A binder for this site on small ribosomal subunit protein bS20, from Verrucomicrobiota, faces a mostly helical surface crowded with lysine and arginine. Acidic and nonpolar residues lie among these long, flexible cations, so a side chain that suits one neighbor may be at odds with the next.

Target sequence: MPNIKSAKRRMRSDEVKQTRNRGVKSSLKTAERRLDDAIKDGKKETTVAALKDVNSSYDRAVKQGVVNASKASRKKSRLAKRVNAAV

Starting nanobody (VHH): QVQLVETGGGLVQPGGSLRLSCTASGYTSSRDSSNWVRQAPGKGLEWLSGIEDDDGYTYYVDSVKGRFTISRDNAKNTLYLQMNSLQPDDTAVYFCARGFNYDGDPDDLDYWGQGTQVTVSS

Here is the predicted structure of the unmutated complex.
């Protein structure tokens, strides 16, 4: 029975990771929406602060295995360019 | 207001091919992803593939890798799913959907089309 338990245990680990990932993803989504709002409002200090928060959230998500490191790096680079164009 | 409209569904024989299209209107967000999700009869939503709007990076669930290809034409604001080697198990309603795609969870997607039926009949 070890193969069946090992496959089941691996599936459980993936399901638990997906559940934790939803909490982290919800925080990322909230931070990104706040950045979008700050950019639309044209408030430069708020926009820079929101960018810092989004970048930190991506770094945390990468450490927790929620977001691929290359994906996070691409997103942070794109967000910095958007903020620089708006500030 | 965002609207997504899927087309290209239909009846196809096993081993056949079909290309789905999804035309989007009403937004230009560069931070969302464009995704294909299906729902087989009596089953839950299954995310299949996504493409990042900003750099075009693609993701696939393992079960469709090598058979399905996601692409887009930004000039036409249209998302595509090329489906090859179709089998009866691929029978489903296929949705296009958009939102922040961090790990391919359909619950993360905010905007949904009405779906297009794909039937693979043996």
């Amino acid at each position: 029975m070890p193969n069946i338990k090992s496959a089941k245990r691996r599936m459980r680990s993936d399901e638990v990771k997906q559940t934790r990932n939803r909490g982290v993803k919800s925080s990322l989504k909230t931070a990104e929406r706040r950045l979008d709002d700050a950019i639309k409002d044209g408030k430069k200090e708020t926009t820079v602060a929101a960018l810092k928060d989004v970048n930190s959230s991506y770094d945390r998500a990468v450490k927790q295995g929620v977001v691929n490191a290359s994906k996070a790096s691409r997103k942070k680079s794109r967000l910095a360019k958007r903020v620089n164009a708006a500030v | 207001q965002v609207q997504l409209v899927e087309t290209g569904g239909g009846l196809v024989q096993p081993g056949g091919s079909l290309r789905l299209s999804c035309t989007a209107s009403g937004y230009t967000s560069s931070r969302d992803s464009s995704n294909w999700v299906r729902q087989a009869p009596g089953k839950g939503l299954e995310w299949l593939s996504g493409i990042e709007d900003d750099d075009g990076y693609t993701y696939y669930v393992d079960s469709v890798k090598g058979r399905f290809t996601i692409s887009r034409d930004n000039a036409k604001n249209t998302l595509y799913l090329q489906m090859n080697s179709l089998q009866p198990d691929d029978t489903a309603v296929y949705f296009c959907a958009r939102g922040f795609n961090y790990d391919g969870d359909p619950d993360d997607l905010d905007y949904w089309g009405q779906g297009t039926q794909v039937t693979v009949s043996s």

All structures are computer-generated, and effects on binding are predicted from them rather than measured. Numbering is sequential along each chain and follows no antibody scheme. Each round alters the working design, the best nanobody so far, and is compared with it.

## Round 1: positions 30 and 52

Ser30Asp with Glu52Gln weakens the modelled interaction. Binder Ser30, in CDR1, has no steady contact, whereas Glu52, in CDR2, forms a salt bridge with target Lys75. Neutralizing that carboxylate is a plausible cost, but the variant has no reliable pose in which to check this.

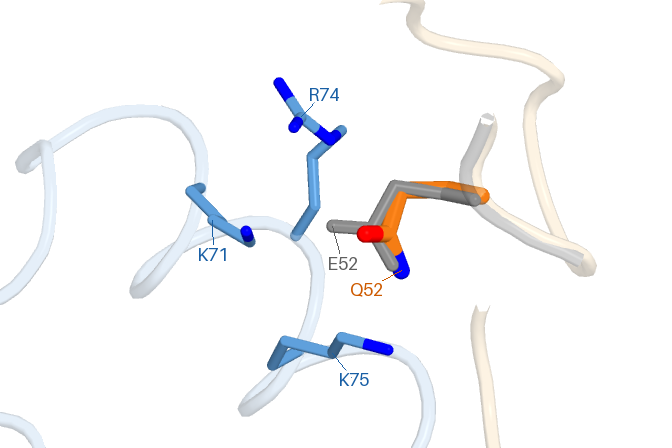
Glu52Gln is overlaid on the earlier pose, with the old side chain gray, the new one orange, and target Lys71, Arg74 and Lys75 blue. The close-ups each come from a single predicted structure, whose polar contacts are dashed; the discussion ignores those that don't recur across predictions.

## Round 2: positions 55 and 100

With Asp55Tyr and Phe100Ser, the modelled interface deteriorates. The pair removes a CDR2 carboxylate that bridges to target Arg74 and a CDR3 ring that rests against target Lys29 and Glu32. The new contacts are uncertain, and the two effects cannot be separated.

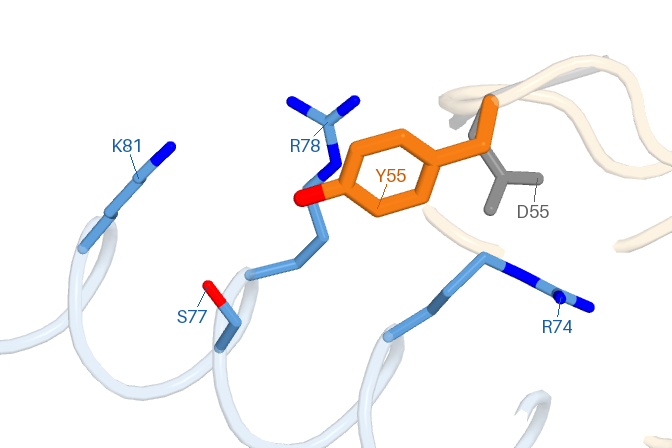
Asp55Tyr is superimposed on the earlier pose near target Arg74 and Arg78.

## Round 3: positions 55 and 59

Asp55Arg and Tyr59Asn give a weaker modelled interaction. Binder Tyr59, in CDR2, originally lies against target Lys71 and hydrogen-bonds to target Arg74. Although the variant cannot be placed confidently, asparagine may be too short for these contacts, and the new arginine may repel target Arg74.

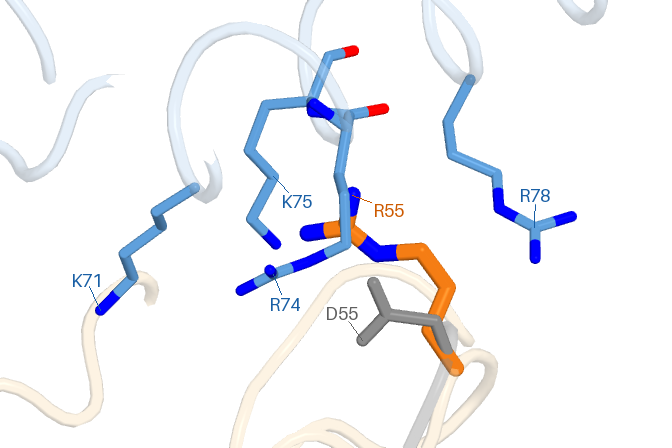
Asp55Arg is overlaid on the earlier pose beside target Arg74, Lys75 and Arg78.

## Round 4: positions 101 and 110

Combining Asn101Leu and Asp110Ser in CDR3 makes the modelled interface deteriorate. Binder Asn101 has a backbone hydrogen bond with target Lys71, and binder Asp110 pairs with target Lys29. Serine cannot keep that salt bridge and leucine might disturb the loop, though no dependable pose emerges.

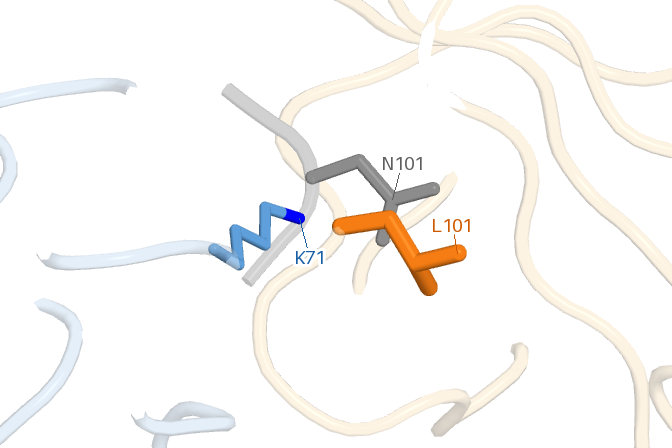
Asn101Leu is shown with target Lys71.

## Round 5: positions 30 and 55

After Ser30Ile and Asp55Arg, the modelled interaction gets weaker. Binder Ser30 has no stable contact to lose, while position 55 again trades its bridge to target Arg74 for a like charge. The geometry is unresolved, but the recurring setbacks suggest that this acid matters.

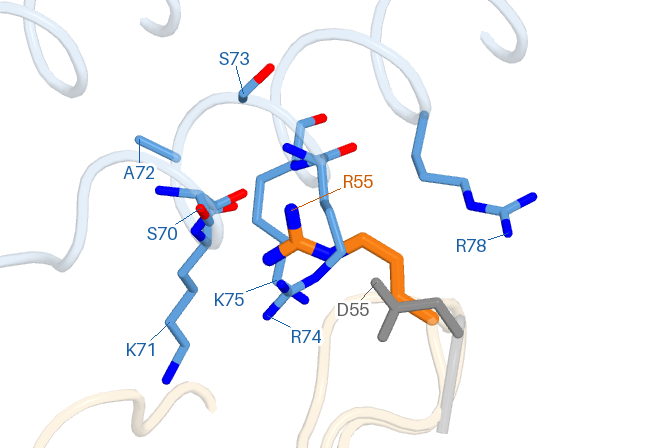
Asp55Arg is laid onto the earlier pose near target Lys71, Arg74 and Arg78.

## Round 6: positions 57 and 102

Tyr57Trp plus Tyr102Asp weakens the modelled interaction. Binder Tyr57, in CDR2, leans on target Arg74. Binder Tyr102, in CDR3, nestles among target Lys25, Leu28, Tyr58 and Val67 and hydrogen-bonds to target Glu32. A carboxylate probably suits this partly nonpolar pocket poorly, although the variant's placement is uncertain.

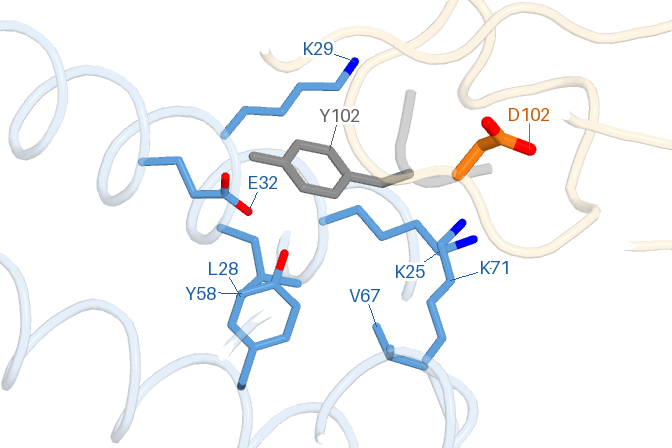
Tyr102Asp is shown among target Lys25, Leu28, Glu32, Tyr58 and Val67.

## Round 7: positions 100 and 102

Phe100Asp and Tyr102Phe leave the modelled interaction about as strong as before. Binder Asp100 gives up ring packing and sits near the like charge of target Glu32, but bridges to target Lys75. Binder Phe102 loses the hydroxyl's hydrogen bond yet stays against target Lys25, Leu28 and Val67. Gains and losses may cancel, and neither substitution is kept.

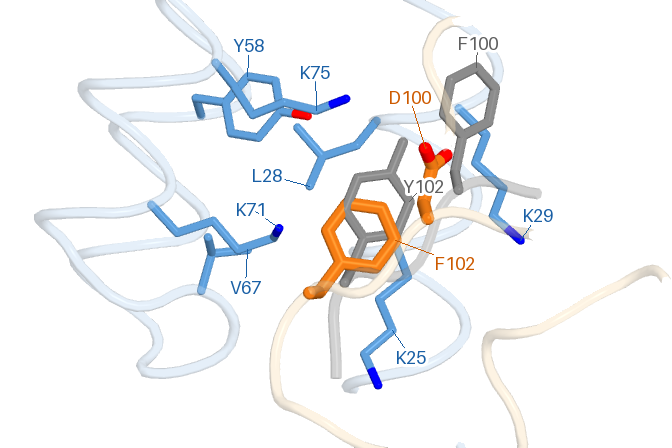
Tyr102Phe and Phe100Asp appear with target Lys25, Leu28, Lys29, Val67 and Lys75.

## Round 8: positions 59 and 102

With Tyr59Phe and Tyr102Pro, the modelled interface deteriorates. Binder position 59 loses the hydroxyl suited to bonding with target Arg74, while proline removes the pocket-filling aromatic ring and constrains CDR3. Without a trustworthy pose, either could be responsible.

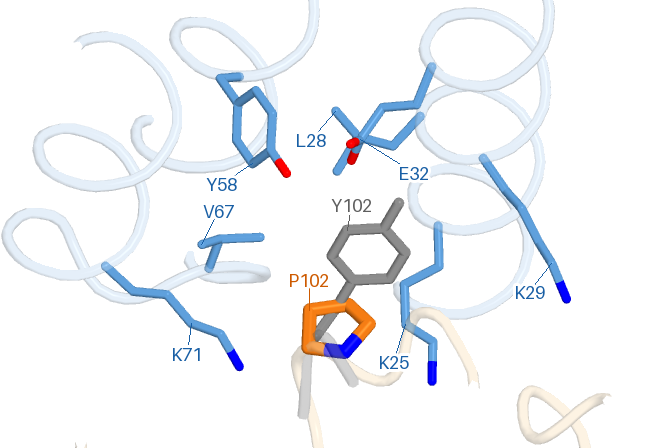
Tyr102Pro is overlaid on the earlier pose among target Leu28, Tyr58 and Val67.

## Round 9: positions 52 and 100

Glu52Asp with Phe100Asp leaves the modelled interface essentially level. The shorter binder Asp52 loses the bridge to target Lys75, and binder Asp100 exchanges packing for an unfavorable approach to target Glu32. These contacts do not explain the tolerance. The starting nanobody remains the working design.

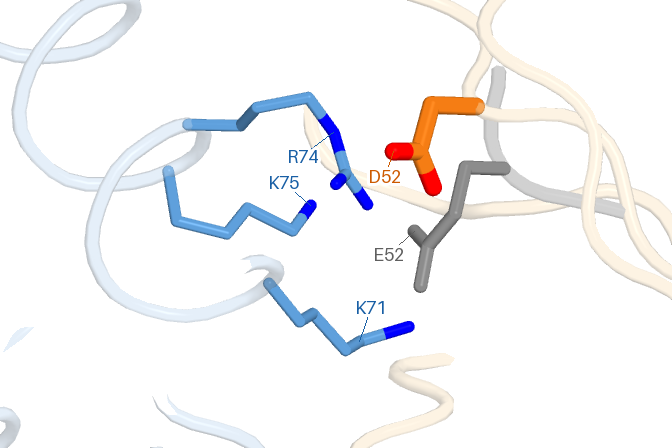
Glu52Asp is shown with target Lys71, Arg74 and Lys75.

## Round 10: positions 31 and 57

Arg31Asp and Tyr57Asp make the modelled interaction weaker. Binder Arg31, in CDR1, bridges to target Asp36 and has a backbone hydrogen bond with target Lys75, though it lies near target Arg82. No clear pose results, but the new CDR1 acid may repel target Asp36, and position 57 loses the ring that covers target Arg74.

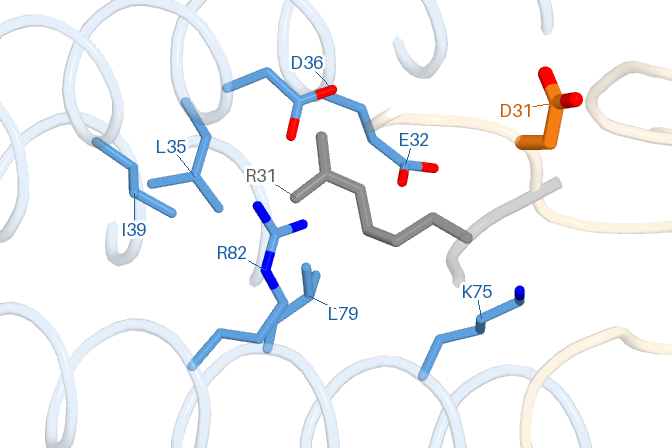
Arg31Asp is superimposed on the earlier pose near target Asp36, Lys75 and Arg82.

## Round 11: positions 29 and 31

With Ser29Arg and Arg31Thr, the modelled interaction gets much stronger. The pose shifts, and binder position 29, previously without a steady partner, lies against target Arg33 despite their like charges. Binder Thr31 only grazes that residue, while binder Ser30 gains hydrogen bonds with target Arg33 and Asp36.

Removing the bulky arginine near target Arg82 may let CDR1 settle more favorably, but neither substitution is tested alone. Both enter the working design.

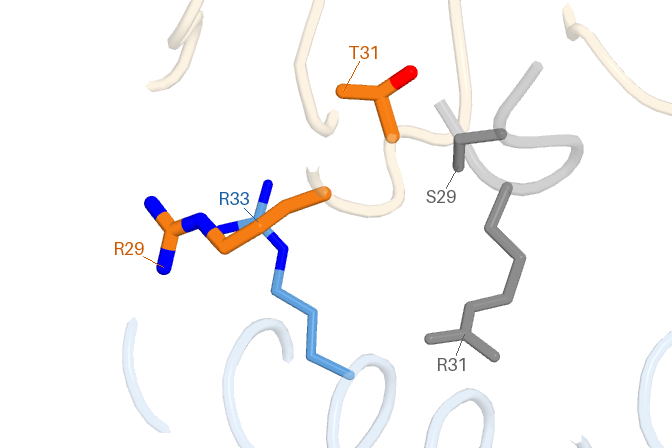
Arg31Thr and Ser29Arg are shown beside target Arg33, with the old binder laid onto the new pose.

## Round 12: positions 59 and 100

Tyr59Gln and Phe100Val cause the modelled interface to deteriorate sharply. The hydrogen bond from binder position 59 moves from target Arg74 to Lys71. Where binder Phe100 spans target Lys29, Glu32 and Arg33, valine reaches only the glutamate. The pose also shifts, and binder Ser30 loses its backbone bond with target Arg33. Since earlier variants tolerate aspartate at position 100, this rearrangement may matter more than the missing ring itself.

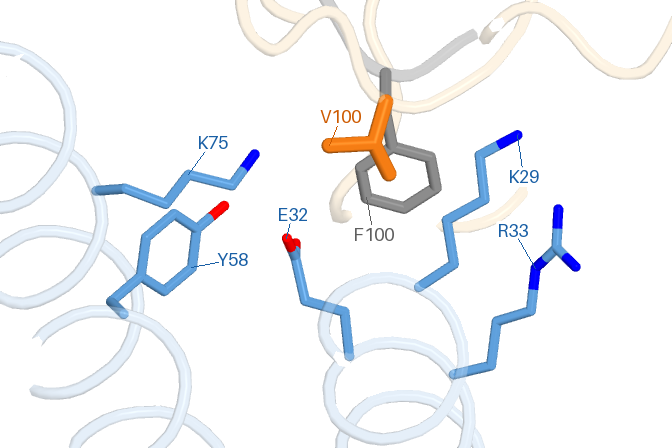
Phe100Val is shown with target Lys29, Glu32 and Arg33.

## Round 13: position 30

Ser30Tyr improves the modelled interface. Tyrosine gives up serine's hydrogen bond to target Asp36 but keeps the backbone bond with target Arg33, spreads across target Glu32, Arg33 and Asp36, and hydrogen-bonds to target Lys75. Elsewhere, binder Asp55 gains a bridge to target Arg78 as binder Glu52 loses one to target Lys71. The benefit belongs to this lone substitution, probably through broader coverage of the helix, and it is carried forward.

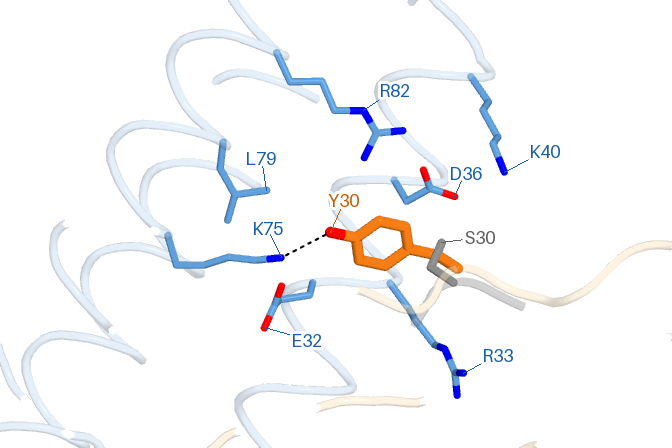
Ser30Tyr is shown with target Glu32, Arg33, Asp36 and Lys75.

## Round 14: positions 30 and 107

Tyr30Asn with Asp107Thr yields a weaker modelled interaction. Binder Asn30 touches target Arg33 and hydrogen-bonds to target Asp36, but covers less of the helix. In CDR3, position 107 trades a salt bridge with target Arg22 for contact with target Lys8. The pose shifts, drawing binder Arg29 and Phe100 off target Arg33, and new framework contacts near the target's N-terminus apparently fail to compensate.

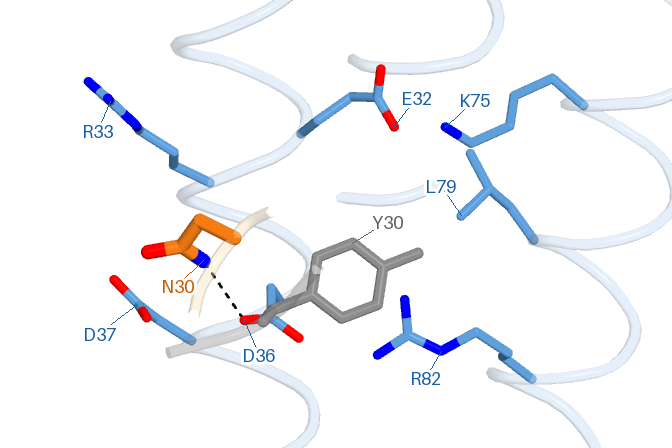
Tyr30Asn appears beside target Glu32, Arg33 and Asp36.

## Round 15: positions 31 and 107

Following Thr31Asp and Asp107Gln, the modelled interface deteriorates. Binder Asp31 turns a glancing contact with target Arg33 into a salt bridge. However, binder Gln107 loses the bridge to target Arg22, and binder Tyr30 no longer rests on target Glu32 and Arg33. These losses seem to outweigh the new ion pair.

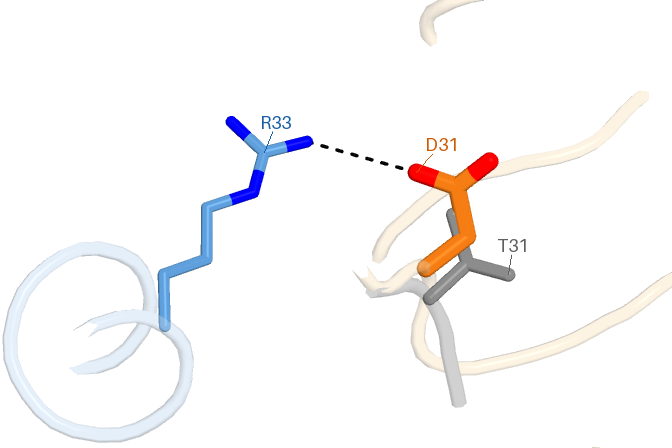
Thr31Asp is shown with target Arg33.

## Round 16: positions 59 and 102

Tyr59Asp and Tyr102Trp strengthen the modelled interaction. Binder Tyr59 by now only brushes target Lys71 and Arg74, and its replacement has no steady contact. Binder Trp102 retains the pocket packing, extends it to target Lys29, and hydrogen-bonds to target Tyr58 in place of target Glu32 and the Lys29 backbone. Binder Tyr30 gains a hydrogen bond to target Glu32. The larger indole plausibly fills the pocket better, although its contribution is not isolated. Both substitutions are kept.

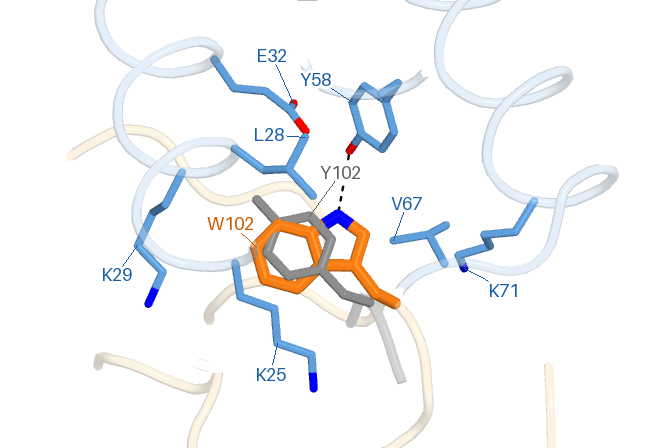
Tyr102Trp is shown among target Lys25, Leu28, Lys29, Tyr58 and Val67.

## The resulting design

The best design carries Ser29Arg, Ser30Tyr, Arg31Thr, Tyr59Asp and Tyr102Trp. Its interface is confidently predicted, and its modelled interaction is much stronger than that of the starting nanobody.

Final sequence: QVQLVETGGGLVQPGGSLRLSCTASGYTRYTDSSNWVRQAPGKGLEWLSGIEDDDGYTDYVDSVKGRFTISRDNAKNTLYLQMNSLQPDDTAVYFCARGFNWDGDPDDLDYWGQGTQVTVSS

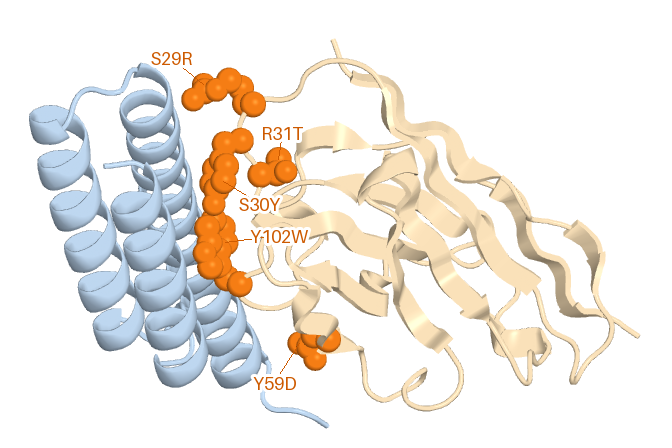
The final complex shows the target in pale blue and the binder in pale orange, with side chains that differ from the start as orange spheres.

## What the predictions favor

The predictions favor aromatic anchors surrounded by well-placed acids. Binder position 102 suits an aromatic ring, tryptophan in the best design, in the pocket around target Leu28, Tyr58 and Val67. Position 30 suits tyrosine across target Glu32, Arg33 and Asp36, flanked by binder Arg29 and a small, neutral Thr31. Binder Tyr57 and Phe100 add packing, although the latter is replaceable in some settings.

Binder Glu52, Asp54 and Asp55 together engage target Lys71, Arg74 and Arg78, and binder Asp32 pairs with target Lys75. In CDR3, Asp103, Asp105 and Asp108 surround target Lys25, while binder Asp110 meets target Lys29 and Arg33.

Although the evidence comes mostly from paired substitutions, the predictions argue against removing the acids at binder positions 55, 107 and 110, placing aspartate or proline at 102, or shrinking Tyr30. Even on this basic target, they disfavor an added acid at position 31, where a new salt bridge can come at the expense of neighboring aromatic packing.